# A minibinder on the strand edge of 4-diphosphocytidyl-2C-methyl-D-erythritol synthase

The binder covered an exposed β-strand, its adjoining loops and the flanking helices of 4-diphosphocytidyl-2C-methyl-D-erythritol synthase from Bacteroidota. Nothing was measured in the laboratory: all structures and outcomes were computed.

Target sequence: MKNIQNGIILLAAGSSQRIGRPKQLLSYRGSTLVRRSVQIAEATNPAALVVVLGAAADLVKDEIRGQKINLVYNPDFKNGIASSIRCGVDYLLKHYAAIENIIIMVCDQPYVSKKHINRLMEEQRKTDAKIVASSYADQLGVPALFNKTLFKELTLLTGDIGAKKLIQKHRAEAIAIPLSYGEIDVDTEEAYTRLIASTIEKKQLKQRKNDS

The starting minibinder had 93 residues: MISIEVTESELDAIMKVLSELAEKVKVPGLYFFAQYNPESGTYTFSIVFYTREMSREELRKLVEALLERLEENFDRESEVYQYLKEELEELKR

Modelled complex:
Amino acid sequence: MKNIQNGIILLAAGSSQRIGRPKQLLSYRGSTLVRRSVQIAEATNPAALVVVLGAAADLVKDEIRGQKINLVYNPDFKNGIASSIRCGVDYLLKHYAAIENIIIMVCDQPYVSKKHINRLMEEQRKTDAKIVASSYADQLGVPALFNKTLFKELTLLTGDIGAKKLIQKHRAEAIAIPLSYGEIDVDTEEAYTRLIASTIEKKQLKQRKNDS
Amino acid sequence: MISIEVTESELDAIMKVLSELAEKVKVPGLYFFAQYNPESGTYTFSIVFYTREMSREELRKLVEALLERLEENFDRESEVYQYLKEELEELKR
Repeated sequence: MKNIQNGIILLAAGSSQRIGRPKQLLSYRGSTLVRRSVQIAEATNPAALVVVLGAAADLVKDEIRGQKINLVYNPDFKNGIASSIRCGVDYLLKHYAAIENIIIMVCDQPYVSKKHINRLMEEQRKTDAKIVASSYADQLGVPALFNKTLFKELTLLTGDIGAKKLIQKHRAEAIAIPLSYGEIDVDTEEAYTRLIASTIEKKQLKQRKNDS
Repeated sequence: MISIEVTESELDAIMKVLSELAEKVKVPGLYFFAQYNPESGTYTFSIVFYTREMSREELRKLVEALLERLEENFDRESEVYQYLKEELEELKR
């Protein structure tokens, strides 16, 4: 069995506009979004993992202090997500020449799991696909795996066009892996409030069922 | 590319300087790596330049701003500060 080398780029560089603190630092299920995402990525045992920092980088670094992970700081984060993707790819290619695939993750998708990331890796191994993307809300998006044949195209992305544009360009070659609730991201105070309220309601329902 | 081995506490201090600088000035054509070294428990901190995206005058102004912030926020006797100061001064020329 060939040991395919996968790298993970965790994007934690985005600005937060309407939440009282950086969205990377919002609490969810007893941890912050960024810490949860790092733990999920690490648990898949990738050949390489890099976290790309940008907005509020010092605060985000403080939160993940002691995690023993590689970092890229993109001070040009306001130029859009494409510059952060490019920084992450440049880092991986410089330090991990044997990488055959790159998975791009973001930290504001609370329903992404280790199991889902593993499915992306497993599907690429089985099919040798150029892209294995997550499907939700009738769209393909991140988390997504890109084979090395697309690394140059990742570095050529510009502006606020994320990896989604590249996925769409190669839609006919992309394999879709369903992600339940993947369309839910934490972009607004209302979205975060709904996420927390939903979690509390589910916990209360389980407690009621367990009571004698 | 400028590279130096730093402790995590030194990296935290550097990140604070860089984050504050990036909030005040544009920092085009520049990004920073911190490679974790498991054997030593330290980081290799690197400054990476995209020369095609930055003029010499822009580079000089950015280096001057970075040196000012480093001087304000670091122990001037630390080896990390001394090294970064020397390397950035050479780059500015």

The binder's second strand paired with target L71 and Y73. Its first helix faced target K61 and R65, while binder Y31, F33 and Y50 met the helix bearing target D90 and Y91. Each step modified the parent, meaning the best design up to that point.

## The paired strand and its neighbours

The first step, Q35N/Y50I, weakened the modelled interaction. Binder Q35 had hydrogen-bonded to target N70, Y91 and Y96; the shorter asparagine kept the Y91 bond and exchanged the others for one to H95. In a binder loop, isoleucine could not replace the hydrogen bond from Y50 to target D90. Either loss could have contributed, and the starting design remained the parent.

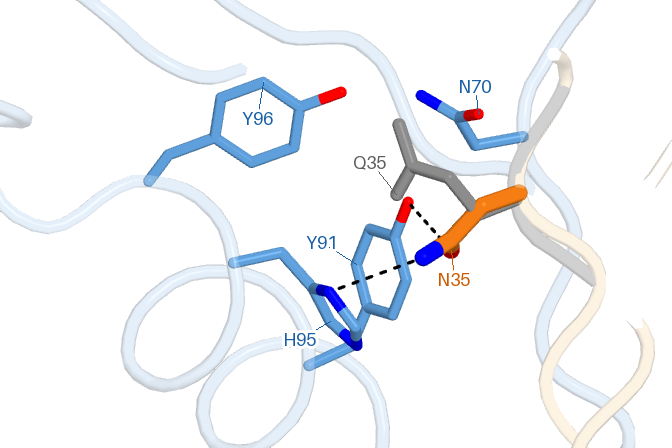
Q35N beside target N70, Y91, H95 and Y96, with the old side chain gray, the new one orange and target residues blue. Dashes in these pictures mark polar contacts in a single prediction; the text goes by what most predictions agree on, which may be fewer bonds.

With Y31F/A34E/Q35L, the modelled interaction became far weaker, and the binder could no longer be placed reliably. The edits removed the polar groups through which binder Y31 bonded to target D90 and binder Q35 to its three partners. They also put a charge at binder position 34, whose backbone paired with target L71.

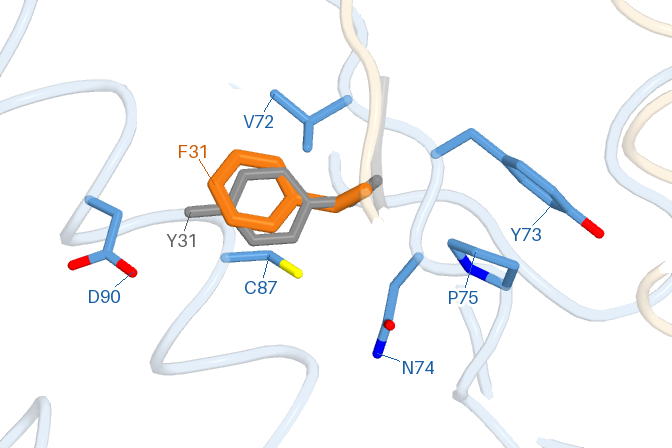
Y31F among target V72, Y73, C87 and D90.

P28R/A34V/Y50F also weakened the modelled interaction greatly, leaving the binding geometry uncertain. Binder P28 had only grazed target D76, and phenylalanine at 50 lacked the hydroxyl for bonding to target D90. Valine generally suits strands, but may have been too bulky in place of binder A34.

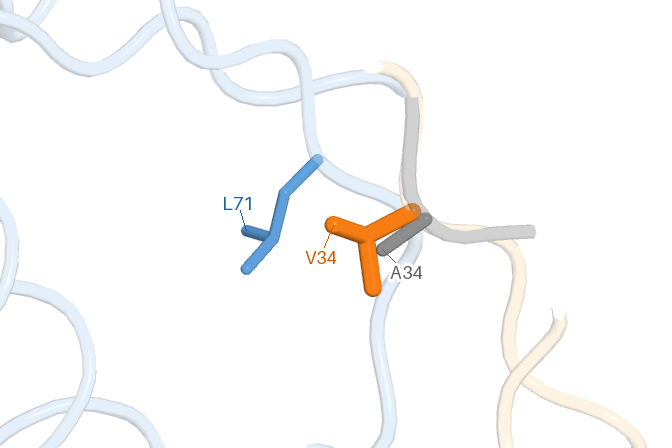
A34V next to target L71.

M15F/F32M left the modelled interaction essentially unchanged. On the binder's first helix, M15 had touched target A57 and Y73, and phenylalanine additionally reached L53, K61 and L71. Methionine at binder position 32 preserved the backbone pairing with target Y73 but lost contact with P75. Gains and losses may have cancelled, and neither edit was kept.

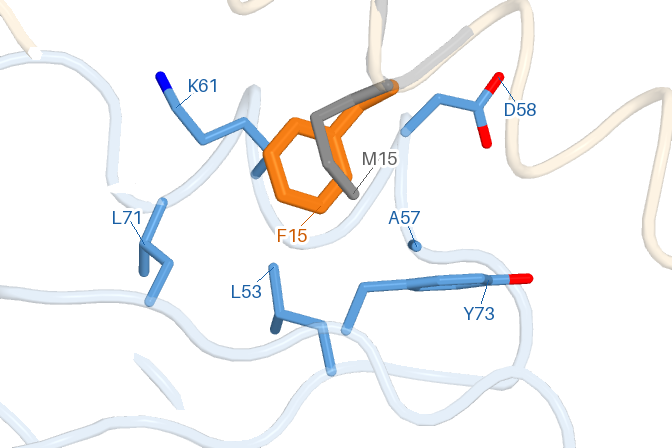
M15F among target L53, A57, K61, L71 and Y73.

After S19T/A34L, the modelled interaction was much weaker, with no dependable placement of the binder. Threonine retained the hydroxyl with which binder S19 had bonded to target D58. Leucine was the more drastic change, suggesting crowding where binder A34 paired with target L71, although the edits were not separated.

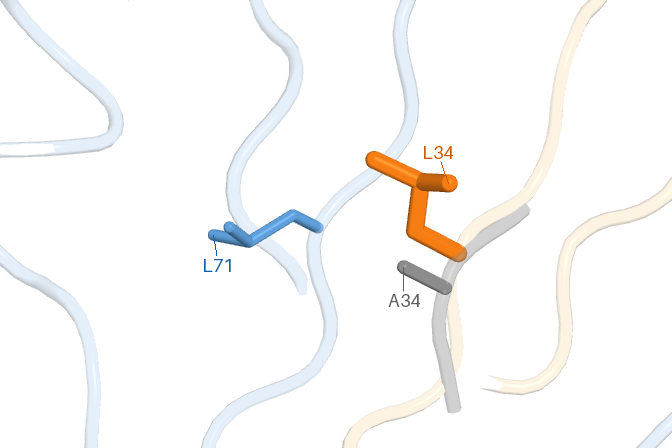
A34L next to target L71.

## The helix facing K61 and P75

D12Q/A22K caused a large drop in the modelled interaction and yielded no trustworthy complex. Binder D12 had formed salt bridges with target K61 and R65, which neutral glutamine could not reproduce. Binder A22 had rested against target P75, where a long, charged lysine may have fitted poorly.

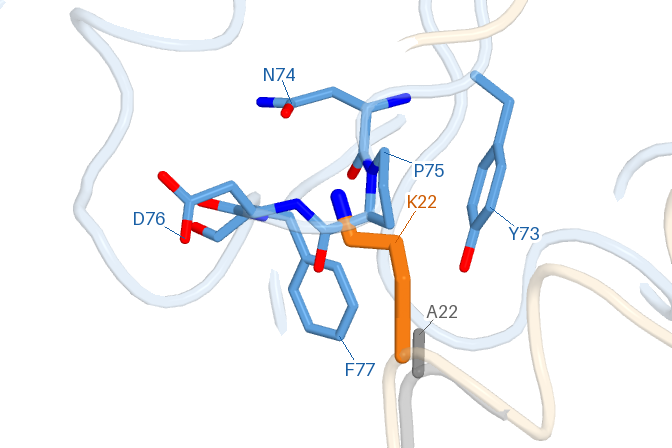
A22K overlaid on the parent's pose, near target Y73, P75 and D76.

The modelled interaction was also far weaker for E8S/L18F/A34E, whose position on the target was unresolved. Serine removed the charge that linked binder E8 to target K61, and phenylalanine enlarged binder L18 against target Y73. Every enlargement of binder A34 had now accompanied a severe loss, suggesting limited room there, though other edits were always present.

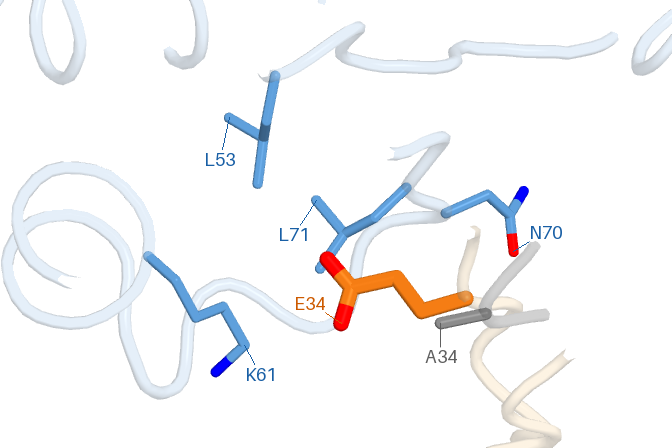
A34E overlaid on the parent's pose, near target L53, K61, N70 and L71.

## The contacts around Y91, R86 and R65

F32M/F33V strengthened the modelled interaction and became the new parent. Binder M32 kept the backbone pairing with target Y73 while giving up P75. Binder F33 had touched target V72, Y91, K94 and H95, whereas valine touched only Y91. The binder shifted, bringing its M1 against target H95 and breaking the bond from its S9 to target R65. Since F32M had appeared earlier without a net gain, the smaller, strand-favoring valine may have allowed better seating, but it was never tested alone.

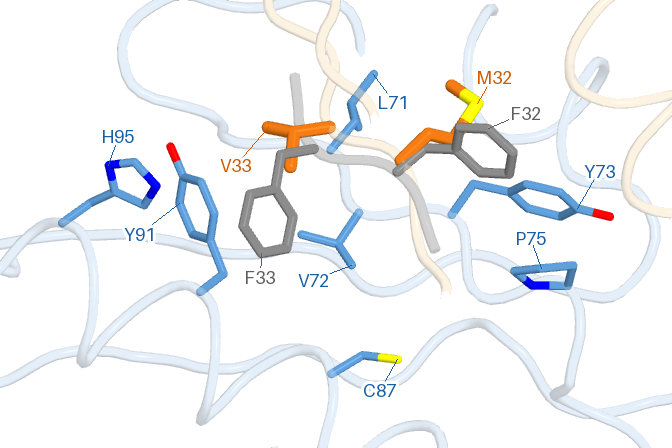
F32M and F33V beside target V72, Y73, P75, Y91 and H95.

The next step, E23F/Y50H, made the modelled interaction weaker and was discarded. On the binder's first helix, phenylalanine still touched target K78 but could not preserve the salt bridge made by E23. Binder Y50 had lain against target R86 and D90 in the shifted parent, while the smaller histidine scarcely reached D90.

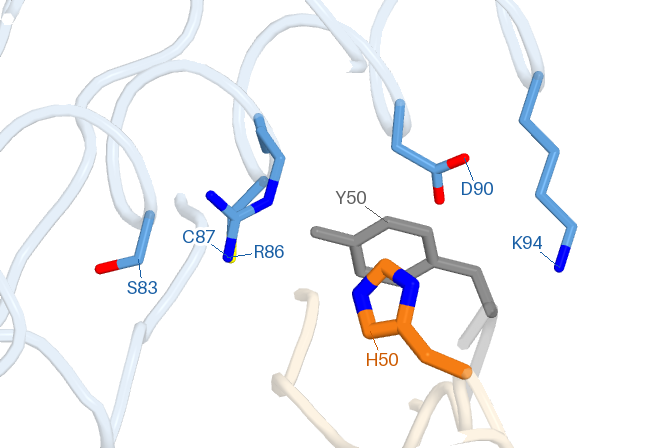
Y50H near target R86, C87 and D90.

Y36M/V48S/Y50I gave a stronger modelled interaction, and all three edits entered the parent. Methionine at binder position 36 kept the tyrosine's contact with target R65 and added G66. On the binder's third strand, V48 had brushed target D90 and K94, while serine made no persistent contact. Binder I50 lay against target R86 and D90, as the tyrosine had.

Nearby, the backbone of binder F49 gained a hydrogen bond to target K94, and binder E53 gained a salt bridge with target R86. Smaller side chains at 48 and 50 may have let this segment settle closer. Y50I had been part of a weaker design in the first step, so its value may depend on its surroundings.

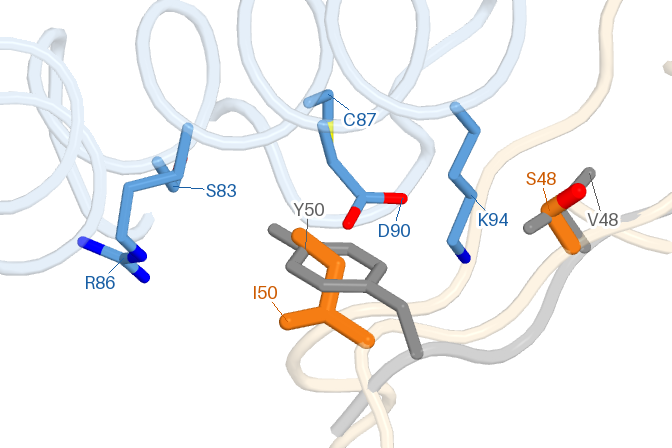
V48S and Y50I near target R86, D90 and K94.

D12N/M36Y made no appreciable difference to the modelled interaction, and the parent stood. At binder position 12, a hydrogen bond replaced the salt bridge to target K61, while the restored binder Y36 touched target R65 and G66 as methionine had. Neither the charge at 12 nor methionine at 36 therefore seemed essential in this background.

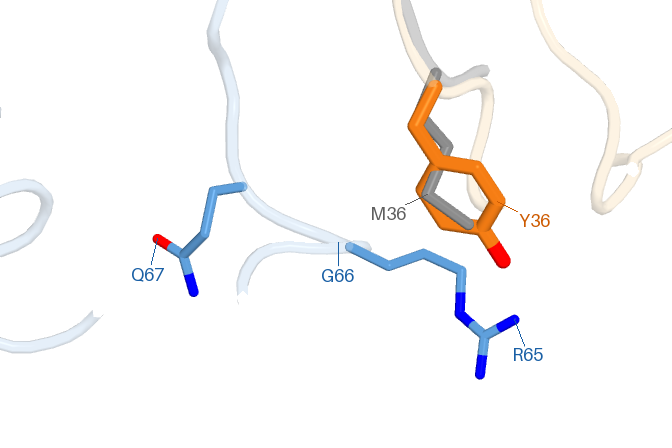
M36Y beside target R65, G66 and Q67.

## The packing on either side of Y73

The modelled interaction weakened with M15F/Q35N/S48F. Binder F15 met the same target residues as methionine, namely A57, K61 and Y73. Binder N35 kept the bond to target N70 and added one to the I69 backbone. Binder F48 gained contact with target Y91 and H95, but the bond from binder F49 to target K94 disappeared. Bulk at 48 may thus have displaced the neighbouring backbone, and the edits were dropped.

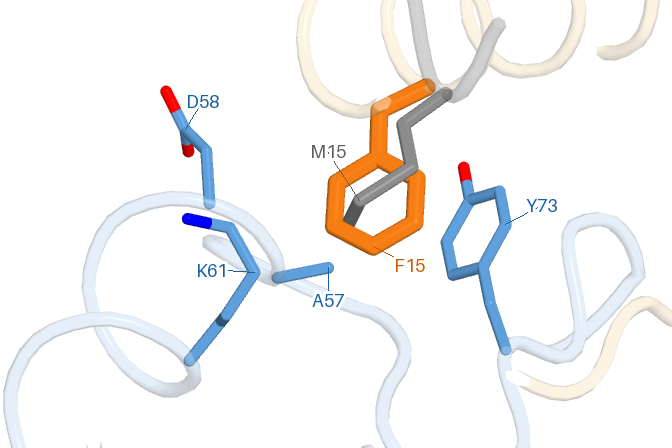
M15F among target A57, D58, K61 and Y73.

L18A/Y43I/F49L left the modelled interaction far weaker and the binder without a reliable location. Alanine removed most of the side chain with which binder L18 covered target Y73 and P75. Binder Y43 had only skimmed target K61 and L71, and binder F49 bonded to target K94 through its backbone, so replacing these rings may instead have disturbed the binder's own packing.

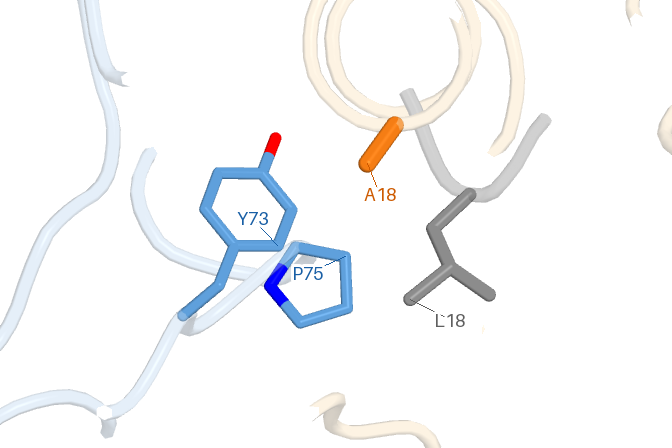
L18A beside target Y73 and P75.

A similarly large weakening of the modelled interaction followed E23F/L30P/Y31F, again without a credible complex. Binder E23 lost the charge that paired with target K78, and binder Y31 lost the hydroxyl available to target D90 and the Y91 backbone. Proline replaced binder L30, which had touched target P75; lacking a backbone NH, it could also have distorted the strand.

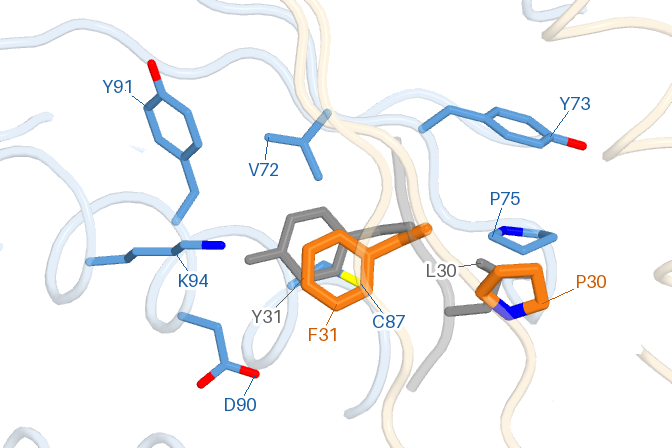
L30P and Y31F near target Y73, P75, D90 and Y91.

Q35N/E86R left the modelled interaction about level and was not retained. Binder N35 again bonded to target N70 and the I69 backbone, while binder position 86, on the third helix, had no lasting target contact with either charge. Asparagine thus appeared tolerable in this parent, pointing to the other edits as the likelier cause of the loss with M15F/Q35N/S48F.

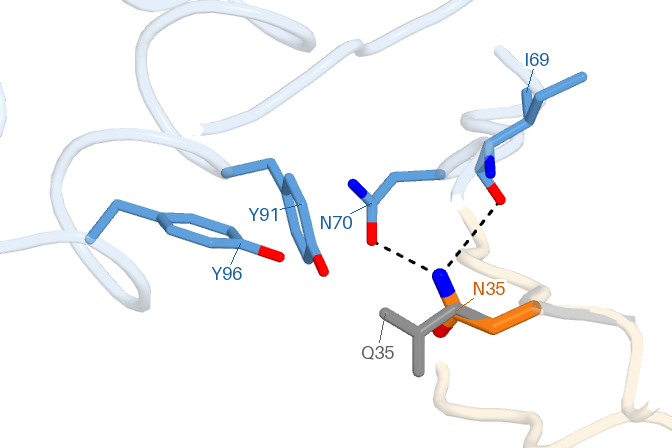
Q35N near target I69, N70, Y91 and Y96.

With L11V/M15F/I50V, the modelled interaction became much weaker and the binder's placement uncertain. Valine shortened both binder L11, against target K61, and binder I50, against target R86 and D90. It is also a poor helix former, a possible liability at 11. Phenylalanine at binder position 15 had been accommodated before, and the parent's contacts did not identify the cause.

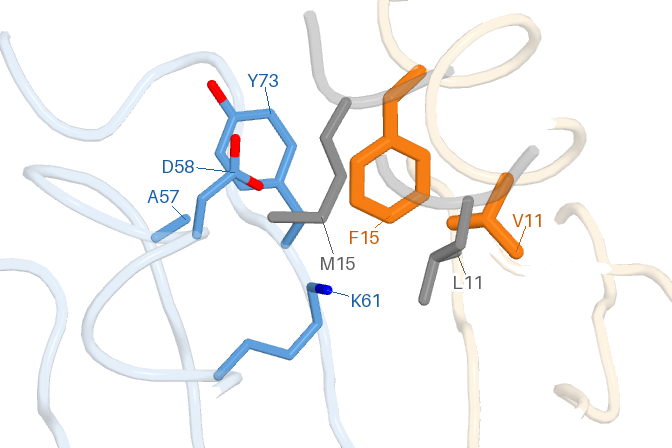
L11V and M15F near target A57, D58, K61 and Y73.

## What the predictions favored on this surface

The best design carried F32M/F33V/Y36M/V48S/Y50I. Its modelled interaction was far stronger than that of the starting design, and its interface was predicted with confidence.

Final sequence: MISIEVTESELDAIMKVLSELAEKVKVPGLYMVAQMNPESGTYTFSISFITREMSREELRKLVEALLERLEENFDRESEVYQYLKEELEELKR

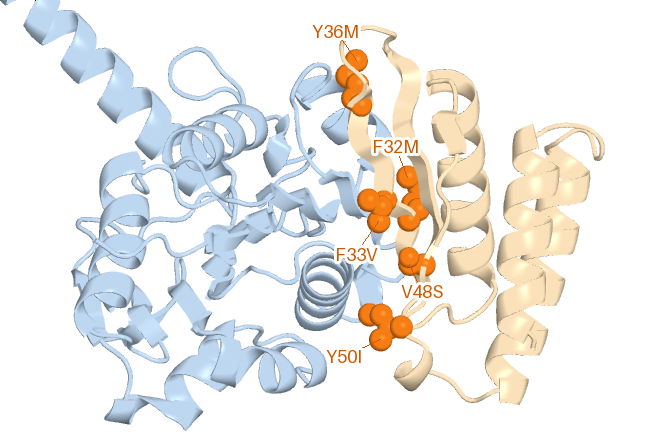
The final complex, with the target pale blue, the binder pale orange and side chains that differ from the start as orange spheres.

The predictions favored backbone pairing of binder positions 32 and 34 with target Y73 and L71, with alanine at 34 and a compact valine at 33 against target Y91. They favored keeping tyrosine at binder position 31 for target D90 and an amide at 35 for target N70, while 36 accepted methionine or tyrosine.

On the first helix, the favored design used hydrophobic binder L11, M15, L18 and A22 to cover target A57, K61, Y73 and P75. Acidic binder E8 and E23 met target K61, R65 and K78. At the other edge, a small residue at binder position 48 and isoleucine at 50 accompanied polar contacts with target K94 and R86.

Although every step combined edits, the predictions argued against bulk at binder positions 34 and 48, proline in the paired strand, loss of the Y31 hydroxyl or E23 charge, and trimming of the helix's hydrophobic face.